# Fitting a helical minibinder to a methionine-rich surface

A surface rich in methionine, leucine, alanine and glycine offers few charges to pair with. A binder has to match greasy, often flexible side chains by shape, and find its hydrogen bonds on exposed backbone and scattered polar groups. This is the problem posed by a largely helical site on our target, a DUF2267 domain-containing protein from Hyphomicrobiales.

Target sequence: MNEIISRIAAAAGISEETALEAVTIILNFLKKDGPQEEVDKVIAAMPGAENLVSAEERGGGMLGNMLGGAMGAMGALNKLTSAGLDMGEIQTVTRELVKVAREHAGDEIVDKVIDGIPGLGQIV

Starting minibinder, 92 residues: SDAIDELQELVEGLLRVVIREIENGIDNENLYRAYFILRRVDAKIERLKERQRRGGDPEEIRRELIRLARQGQEAFLLFPRAIHEDNERRNQ

Computed backbone of the complex, before any changes:
């Protein structure tokens, strides 16, 4: 995981501390609001990613349960900008994390995760 | 009531992001559309909270909440498109 965080930090031009926080926000969002089986496979395939997510927060919020993952994505965006990332940095972190995920879990599973999140395919 | 508060927090958070990008000089039609949709949704959420406080019909409130949430989602989905278009302009 440290090498993955360093890679993402370098790609986005942000500190490793900020990259770690951003990756943590994104993985927890996926665990809560993404397609569960596919997300679990991606997290299991990436070294140390399970340490960043909570197993007890696999369900979505009230709106997520009613409307699907787009509400969770709005929340994740709010958290990422509160952590200090601008929109360009968020895009780069997400793209690089997706590349890392493909390297570890394969394109098919990652494509299913991306397809399960409205709007994500437009920025990766 | 918790679901209405949740939507309000999401919409107002996204509205703050949109306002910041406009203030940073992003000149994009999709960003302006997101702004106007979110402003209208935010106002309607406040009216929905008032209906709930006054004891309005829970099922009617739920249906309106879902409709407002879908409008918020529509505005949110304009964001990746607006960001992508601005990055292309700046890189060319």
């Amino acid at each position: 995981m440290n090498e993955i965080i360093s890679r993402i930090a370098a790609a986005a031009g942000i500190s490793e501390e900020t990259a770690l926080e951003a990756v943590t926000i994104i993985l927890n969002f996926l665990k809560k609001d993404g397609p569960q089986e596919e997300v679990d496979k991606v997290i299991a395939a990436m070294p140390g990613a399970e340490n960043l997510v909570s197993a007890e927060e696999r369900g979505g919020g009230m709106l997520g349960n009613m409307l699907g993952g787009a509400m969770g994505a709005m929340g994740a965006l709010n958290k990422l900008t509160s952590a200090g990332l601008d929109m360009g940095e968020i895009q780069t972190v997400t793209r690089e994390l997706v590349k890392v995920a493909r390297e570890h879990a394969g394109d098919e599973i990652v494509d299913k995760v991306i397809d399960g999140i409205p709007g994500l395919g437009q920025i990766v | 009531s918790d679901a209405i508060d949740e939507l309000q927090e999401l919409v107002e958070g996204l509205l703050r992001v949109v306002i910041r990008e406009i203030e940073n000089g992003i000149d994009n039609e999709n960003l302006y559309r997101a702004y106007f949709i979110l402003r209208r949704v935010d106002a309607k959420i406040e009216r929905l909270k008032e209906r709930q406080r006054r004891g309005g019909d829970p099922e009617e409130i739920r249906r309106e909440l879902i409709r407002l949430a879908r409008q918020g989602q529509e505005a949110f989905l304009l964001f990746p498109r607006a960001i992508h278009e601005d990055n292309e302009r700046r890189n060319q």

All structures and binding effects here are computed predictions, so experiments might show something different. Each mutant makes one replacement in the working design, meaning the best binder so far, and is compared with it.

## Helix 1 and the contacts around target M87 and Q91

Q: Is predicted binding preserved, improved or reduced following E21->T in the binder?

A: Preserved. Binder E21, on helix 1, lies against target M87, and the shorter, uncharged threonine does too. A methionine has no charge to pair with, which may explain why the acid is dispensable. A tie leaves the working design unchanged, so E21 stays.

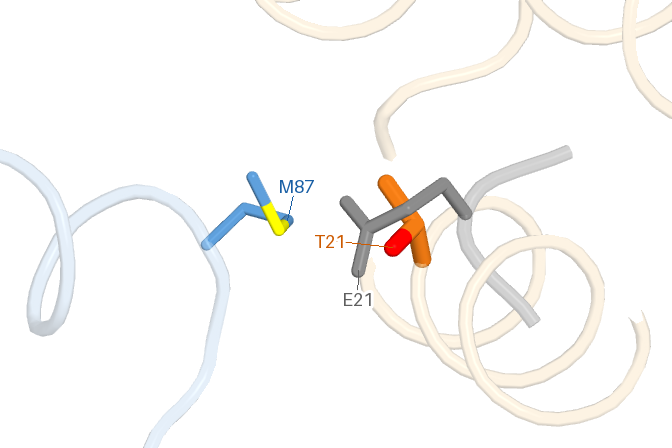
E21->T beside target M87, with the old side chain gray, the new one orange and the target's residues blue. In every panel, a dashed line is a polar contact in that particular model; some don't hold up in repeat predictions, and the text doesn't count them.

Q: Does V11->W improve complementarity with the target?

A: No, predicted binding becomes far worse. Binder V11, also on helix 1, has no lasting contact with the target, and with tryptophan there the complex cannot be placed reliably. The bulky indole ring may crowd the binder's fold or the interface, but there are no trustworthy contacts to confirm this. Valine stays.

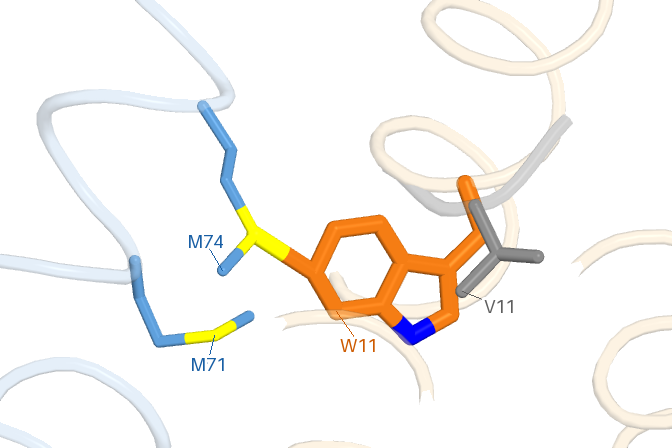
V11->W, shown with target M71 and M74.

Q: If L10->I goes into the binder, is the complex more or less stable?

A: Less stable, by prediction. On helix 1, binder L10 nestles against target M71 and M74. Isoleucine keeps M74 and makes a backbone hydrogen bond to target N78, but both it and binder Q73 lose target M71. Isoleucine branches closer to the backbone than leucine, and that shape probably fits the methionines less well. Leucine is kept.

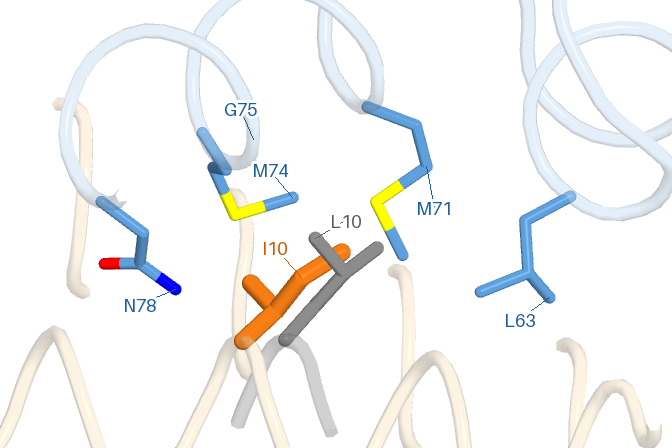
L10->I among target L63, M71, M74, G75 and N78.

Q: Following N87->L, is modelled binding preserved, improved or reduced?

A: Preserved. Binder N87, late in helix 3, hydrogen-bonds to target Q91. Leucine's side chain cannot make that bond and rests against the glutamine instead. The nonpolar contact may make up for the polar one, or neither may matter much. The working design keeps N87.

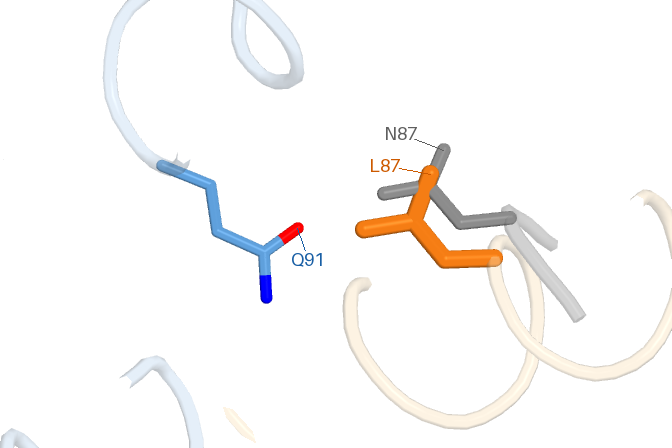
N87->L next to target Q91.

Q: Does E21->G give a better match to the target?

A: No, predicted binding is essentially unchanged. With no side chain, position 21 only grazes target M87, while binder L31 picks up that methionine and binder V17 meets target L77. Together with the threonine mutant, this suggests that the interface depends little on the side chain at 21. Glycine is not adopted.

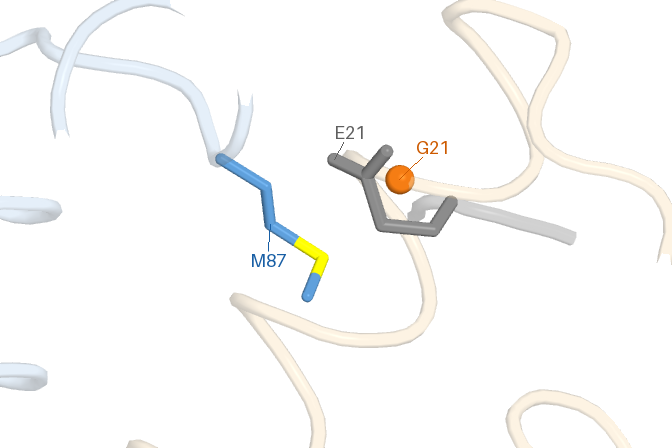
E21->G with target M87.

## Around target L63 and M71, and out to helix 2

Q: With Q73->K in the binder, is the complex more or less stable?

A: About equally stable in the prediction. Binder Q73, on helix 3, sits against target A70 and M71, whereas lysine lies against target L67 and A70. Both side chains have a flexible hydrocarbon stem, which plausibly suits this nonpolar patch whatever the tip carries. Q73 remains.

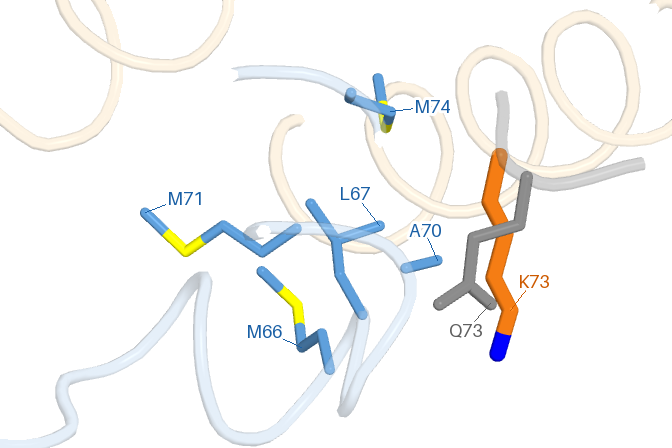
Q73->K among target M66, L67, A70, M71 and M74.

Q: Is computed binding preserved, improved or reduced after I83->V?

A: Preserved. Binder I83, on helix 3, touches target M87, and valine still reaches it despite being a carbon smaller. Nearby, binder P80 loses touch with target I123 at no evident cost. A smaller hydrophobic group seems sufficient, but brings no advantage, so I83 stays.

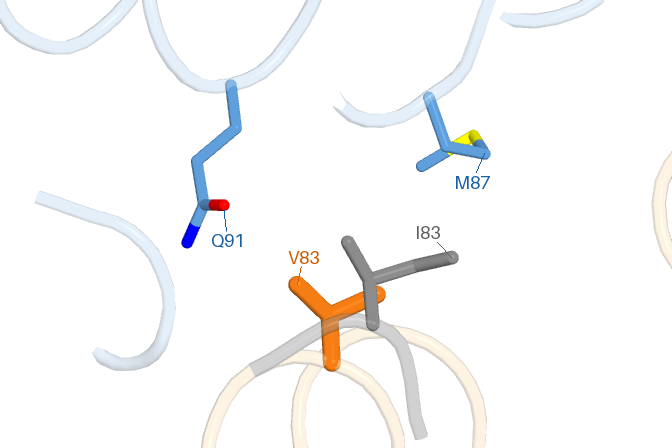
I83->V near target M87 and Q91.

Q: Does L7->A improve the fit at the interface?

A: No, binding is predicted to stay about the same. Binder L7, on helix 1, leans on target L63, which alanine hardly reaches. Meanwhile binder E6 meets target G61, and binder R81 gains a backbone hydrogen bond to target Q122. These gains may offset the loss, or the leucine contact may be minor. L7 is retained.

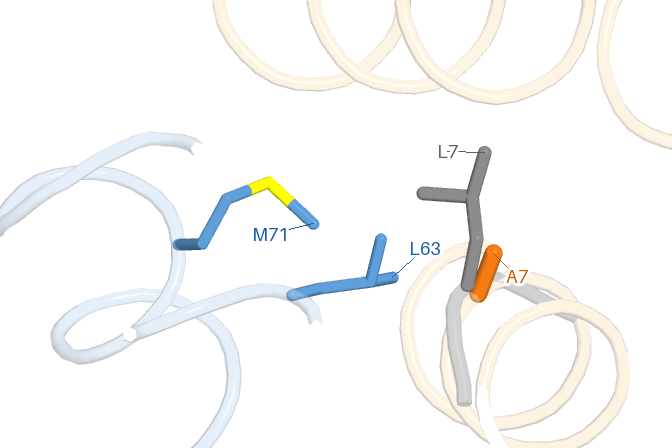
L7->A with target L63 and M71.

Q: If the binder carries R51->F, is the complex more or less stable?

A: About equally stable, as modelled. Position 51 is on binder helix 2, where neither arginine nor phenylalanine makes a consistent contact with the target. Trading a charge for an aromatic ring presumably does little when the target is out of reach. Arginine stays.

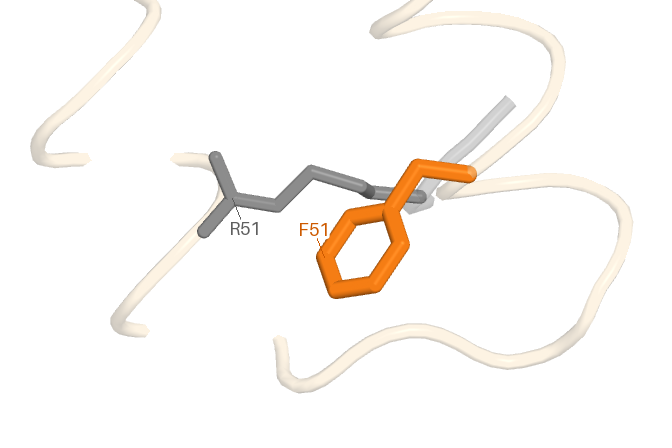
R51->F, with no target residue close enough to be drawn.

Q: Does Q73->H preserve, improve or reduce predicted binding?

A: It preserves it. Histidine keeps the glutamine's contact with target M71 and exchanges target A70 for M74, while binder L77 loses target P118. Glutamine, lysine and histidine each find different partners with similar results, so this spot appears accommodating. The working design is still the starting sequence.

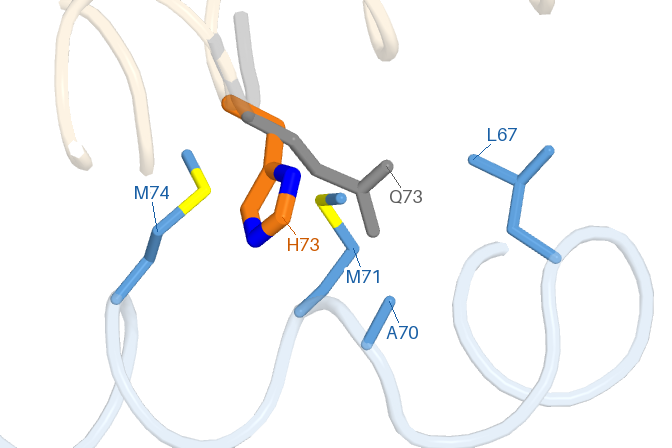
Q73->H among target L67, A70, M71 and M74.

## The start of helix 1 and target M62

Q: Does A3->L improve complementarity with the target?

A: Yes, predicted binding improves. Binder A3, at the start of helix 1, reaches only target M62. Leucine keeps that contact and extends to target L63 and M66. Elsewhere, binder E6 gains target G61 and binder P80 gains target G119. The longer side chain probably buries a hydrophobic patch that alanine's methyl group leaves open. L3 enters the working design.

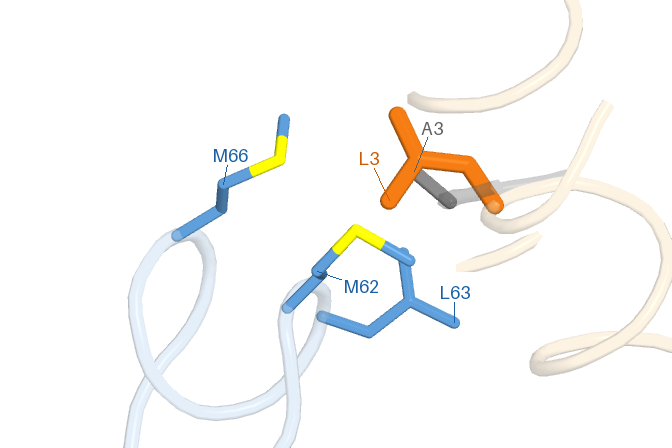
A3->L with target M62, L63 and M66.

Q: If L3->I follows, is the complex more or less stable?

A: Less stable, according to the prediction. Isoleucine touches target M62, L63 and M66 just as leucine does, so the contacts alone do not explain the drop. Its branch beside the backbone may restrict how it settles into the patch, and it generally favors helices less than leucine. L3 stays.

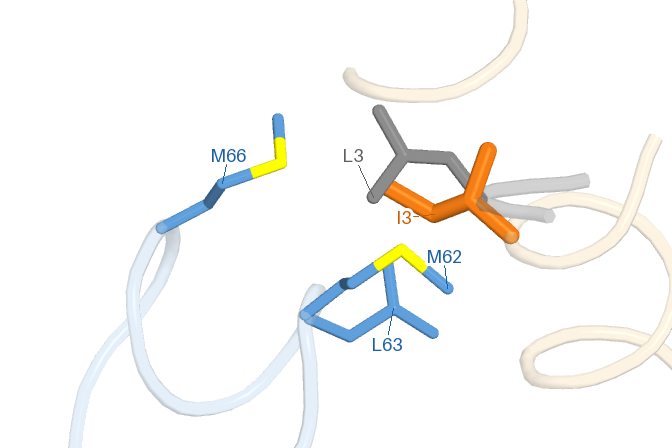
L3->I with target M62, L63 and M66.

## Helix 3 and the surface around target Q122

Q: Is predicted binding preserved, improved or reduced following H84->G?

A: Improved. Binder H84, on helix 3, only brushes target Q122, and the same holds for glycine, so the contacts offer no explanation. Removing the ring might relieve crowding or let the helix adjust, but that is conjecture, particularly as glycine usually destabilizes helices. G84 joins L3 in the working design.

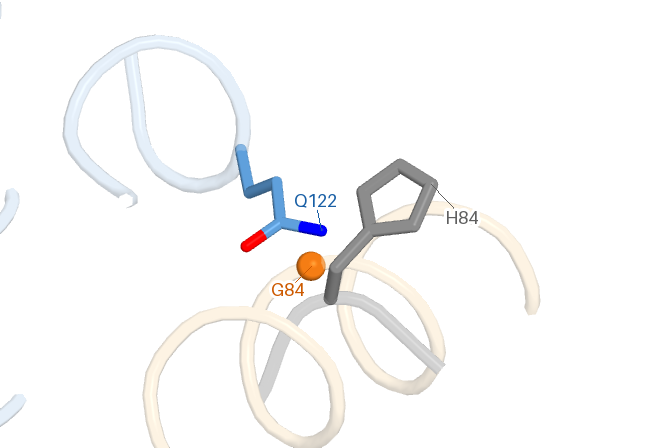
H84->G beside target Q122.

Q: Does P80->L make the binder a better match for the target?

A: Yes, predicted binding improves greatly. In the working design, binder P80 rests on target G119, and leucine covers both G119 and Q122. Other contacts shift as well: binder L10 moves from target M74 to N78, binder L14 takes up M74, and binder F79 leaves target L77.

Proline lacks the backbone NH that a helix uses for hydrogen bonding, so leucine may make helix 3 more regular while also offering more nonpolar surface. This mutant cannot separate the two effects. L80 is carried forward with L3 and G84.

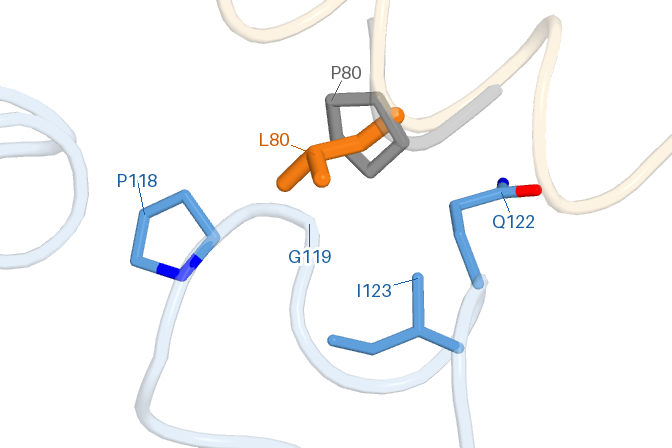
P80->L among target P118, G119, Q122 and I123.

Q: With R81->Q added, is the complex more or less stable?

A: About equally stable, as computed. Binder R81, on helix 3, makes only glancing contact with target Q122, as does glutamine. Binder L10 regains target M74 without clear benefit. The positive charge appears to contribute little at this edge, and R81 is left in place.

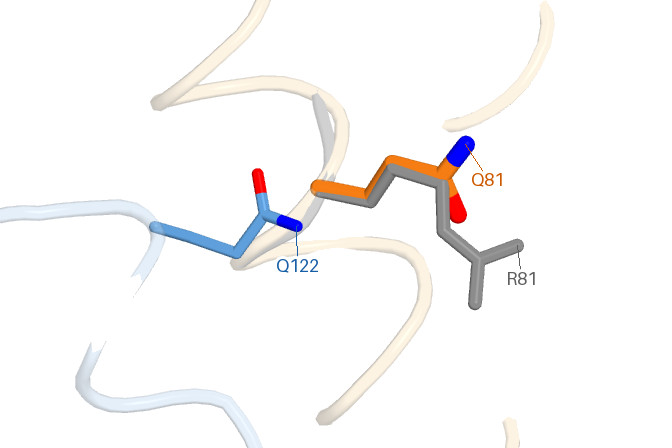
R81->Q beside target Q122.

Q: After I83->L, is modelled binding preserved, improved or reduced?

A: Preserved. Binder I83 now lies against target I123, and leucine spans both I123 and M87. Target M74 also passes from binder L14 back to L10. As with the earlier valine, the exact shape of this hydrophobic side chain seems unimportant, and a wider reach brings no clear gain. I83 stays.

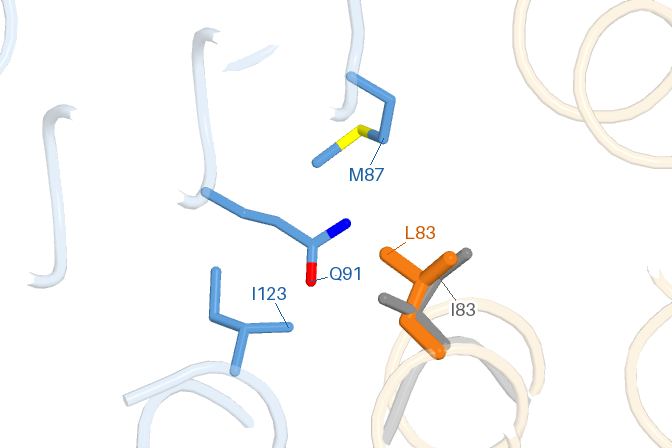
I83->L among target M87, Q91 and I123.

## The binder's N-terminal loop and early helix 3

Q: Does D2->V improve complementarity at the interface?

A: No, expected binding is about the same. Binder D2, in the loop before helix 1, skims target M62, and valine makes fuller contact with it. Binder L10 again picks up target M74. Valine suits methionine chemically, but may add little from a loop when binder L3 already covers M62. D2 is kept.

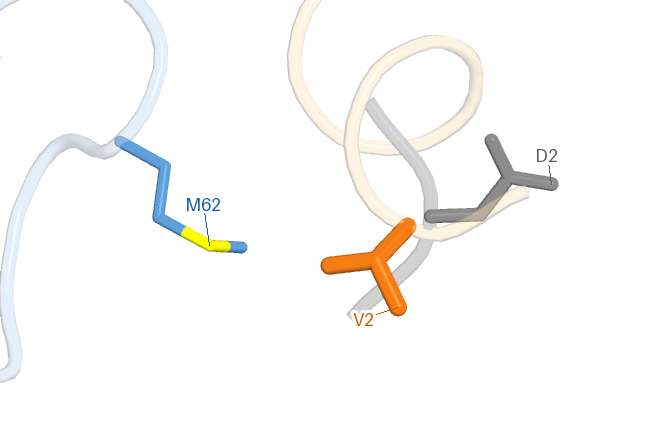
D2->V next to target M62.

Q: If E59->R goes into the binder, is the complex more or less stable?

A: The prediction is about equally stable. Neither glutamate nor arginine at this helix 3 position holds a contact with the target, which probably explains why reversing the charge matters so little. Binder L10 touches target M74 here too. E59 remains.

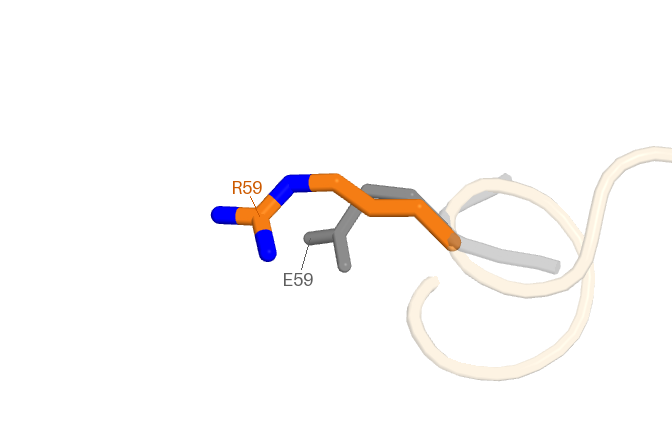
E59->R, with no target residue near enough to be drawn.

Q: Is predicted binding preserved, improved or reduced following A69->G?

A: Preserved. Binder A69, on helix 3, is now only marginally in touch with target L67 and M71, and so is glycine. Binder Q73 gains a hydrogen bond to the backbone of target A70. The alanine's methyl group seems to contribute little, but removing it gives no advantage, so A69 stays.

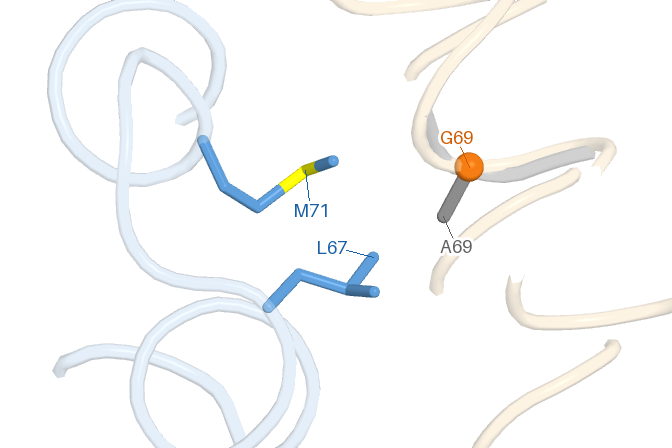
A69->G near target L67 and M71.

## The interface as a whole

The best design combines A3->L, H84->G and P80->L. It is predicted to bind far better than the starting binder, and its interface is modelled with confidence.

Final sequence: SDLIDELQELVEGLLRVVIREIENGIDNENLYRAYFILRRVDAKIERLKERQRRGGDPEEIRRELIRLARQGQEAFLLFLRAIGEDNERRNQ

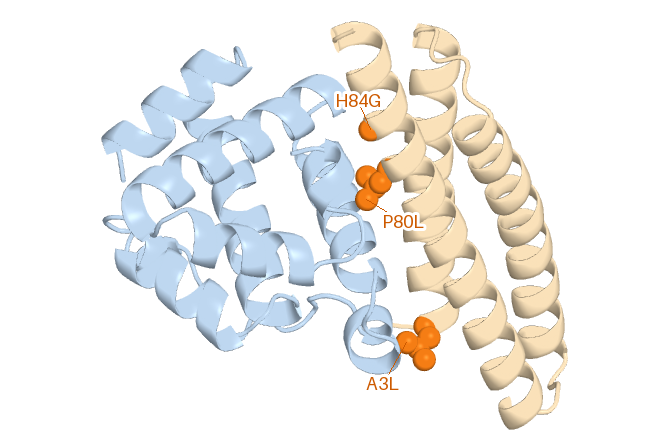
The whole final complex, with the target pale blue, the binder pale orange and the side chains that differ from the start as orange spheres.

The predictions favor a mainly hydrophobic face built from binder helices 1 and 3. On helix 1, L3 covers target M62, L63 and M66, while binder L10 and L14 meet target N78 and M74, respectively. On helix 3, F76 lies across target A70, A73, M74 and L77, binder L77 reaches target A70 and P118, and binder L80 covers target G119 and Q122. Hydrogen bonds run from binder E6 to the backbone of target M62 and L63, from binder Q73 to the backbone of target G68, from binder E9 to target N78, and from binder N87 to target Q91. Binder E6, E9, L14, F76 and L77 are never replaced, so their importance is inferred from contacts alone.

The clearest predicted preferences in the binder are leucine at 3, 10 and 80, and glycine over histidine at 84, with leucine at 80 tested only alongside L3 and G84. Position 83 accepts valine, isoleucine or leucine, and positions 2, 7, 21, 69, 73, 81 and 87 tolerate the replacements tried. The changes away from the interface, at 51 and 59, offer no clear gain. The predictions argue against alanine at 3, isoleucine at 3 or 10, and especially proline at 80 or a bulky tryptophan at 11.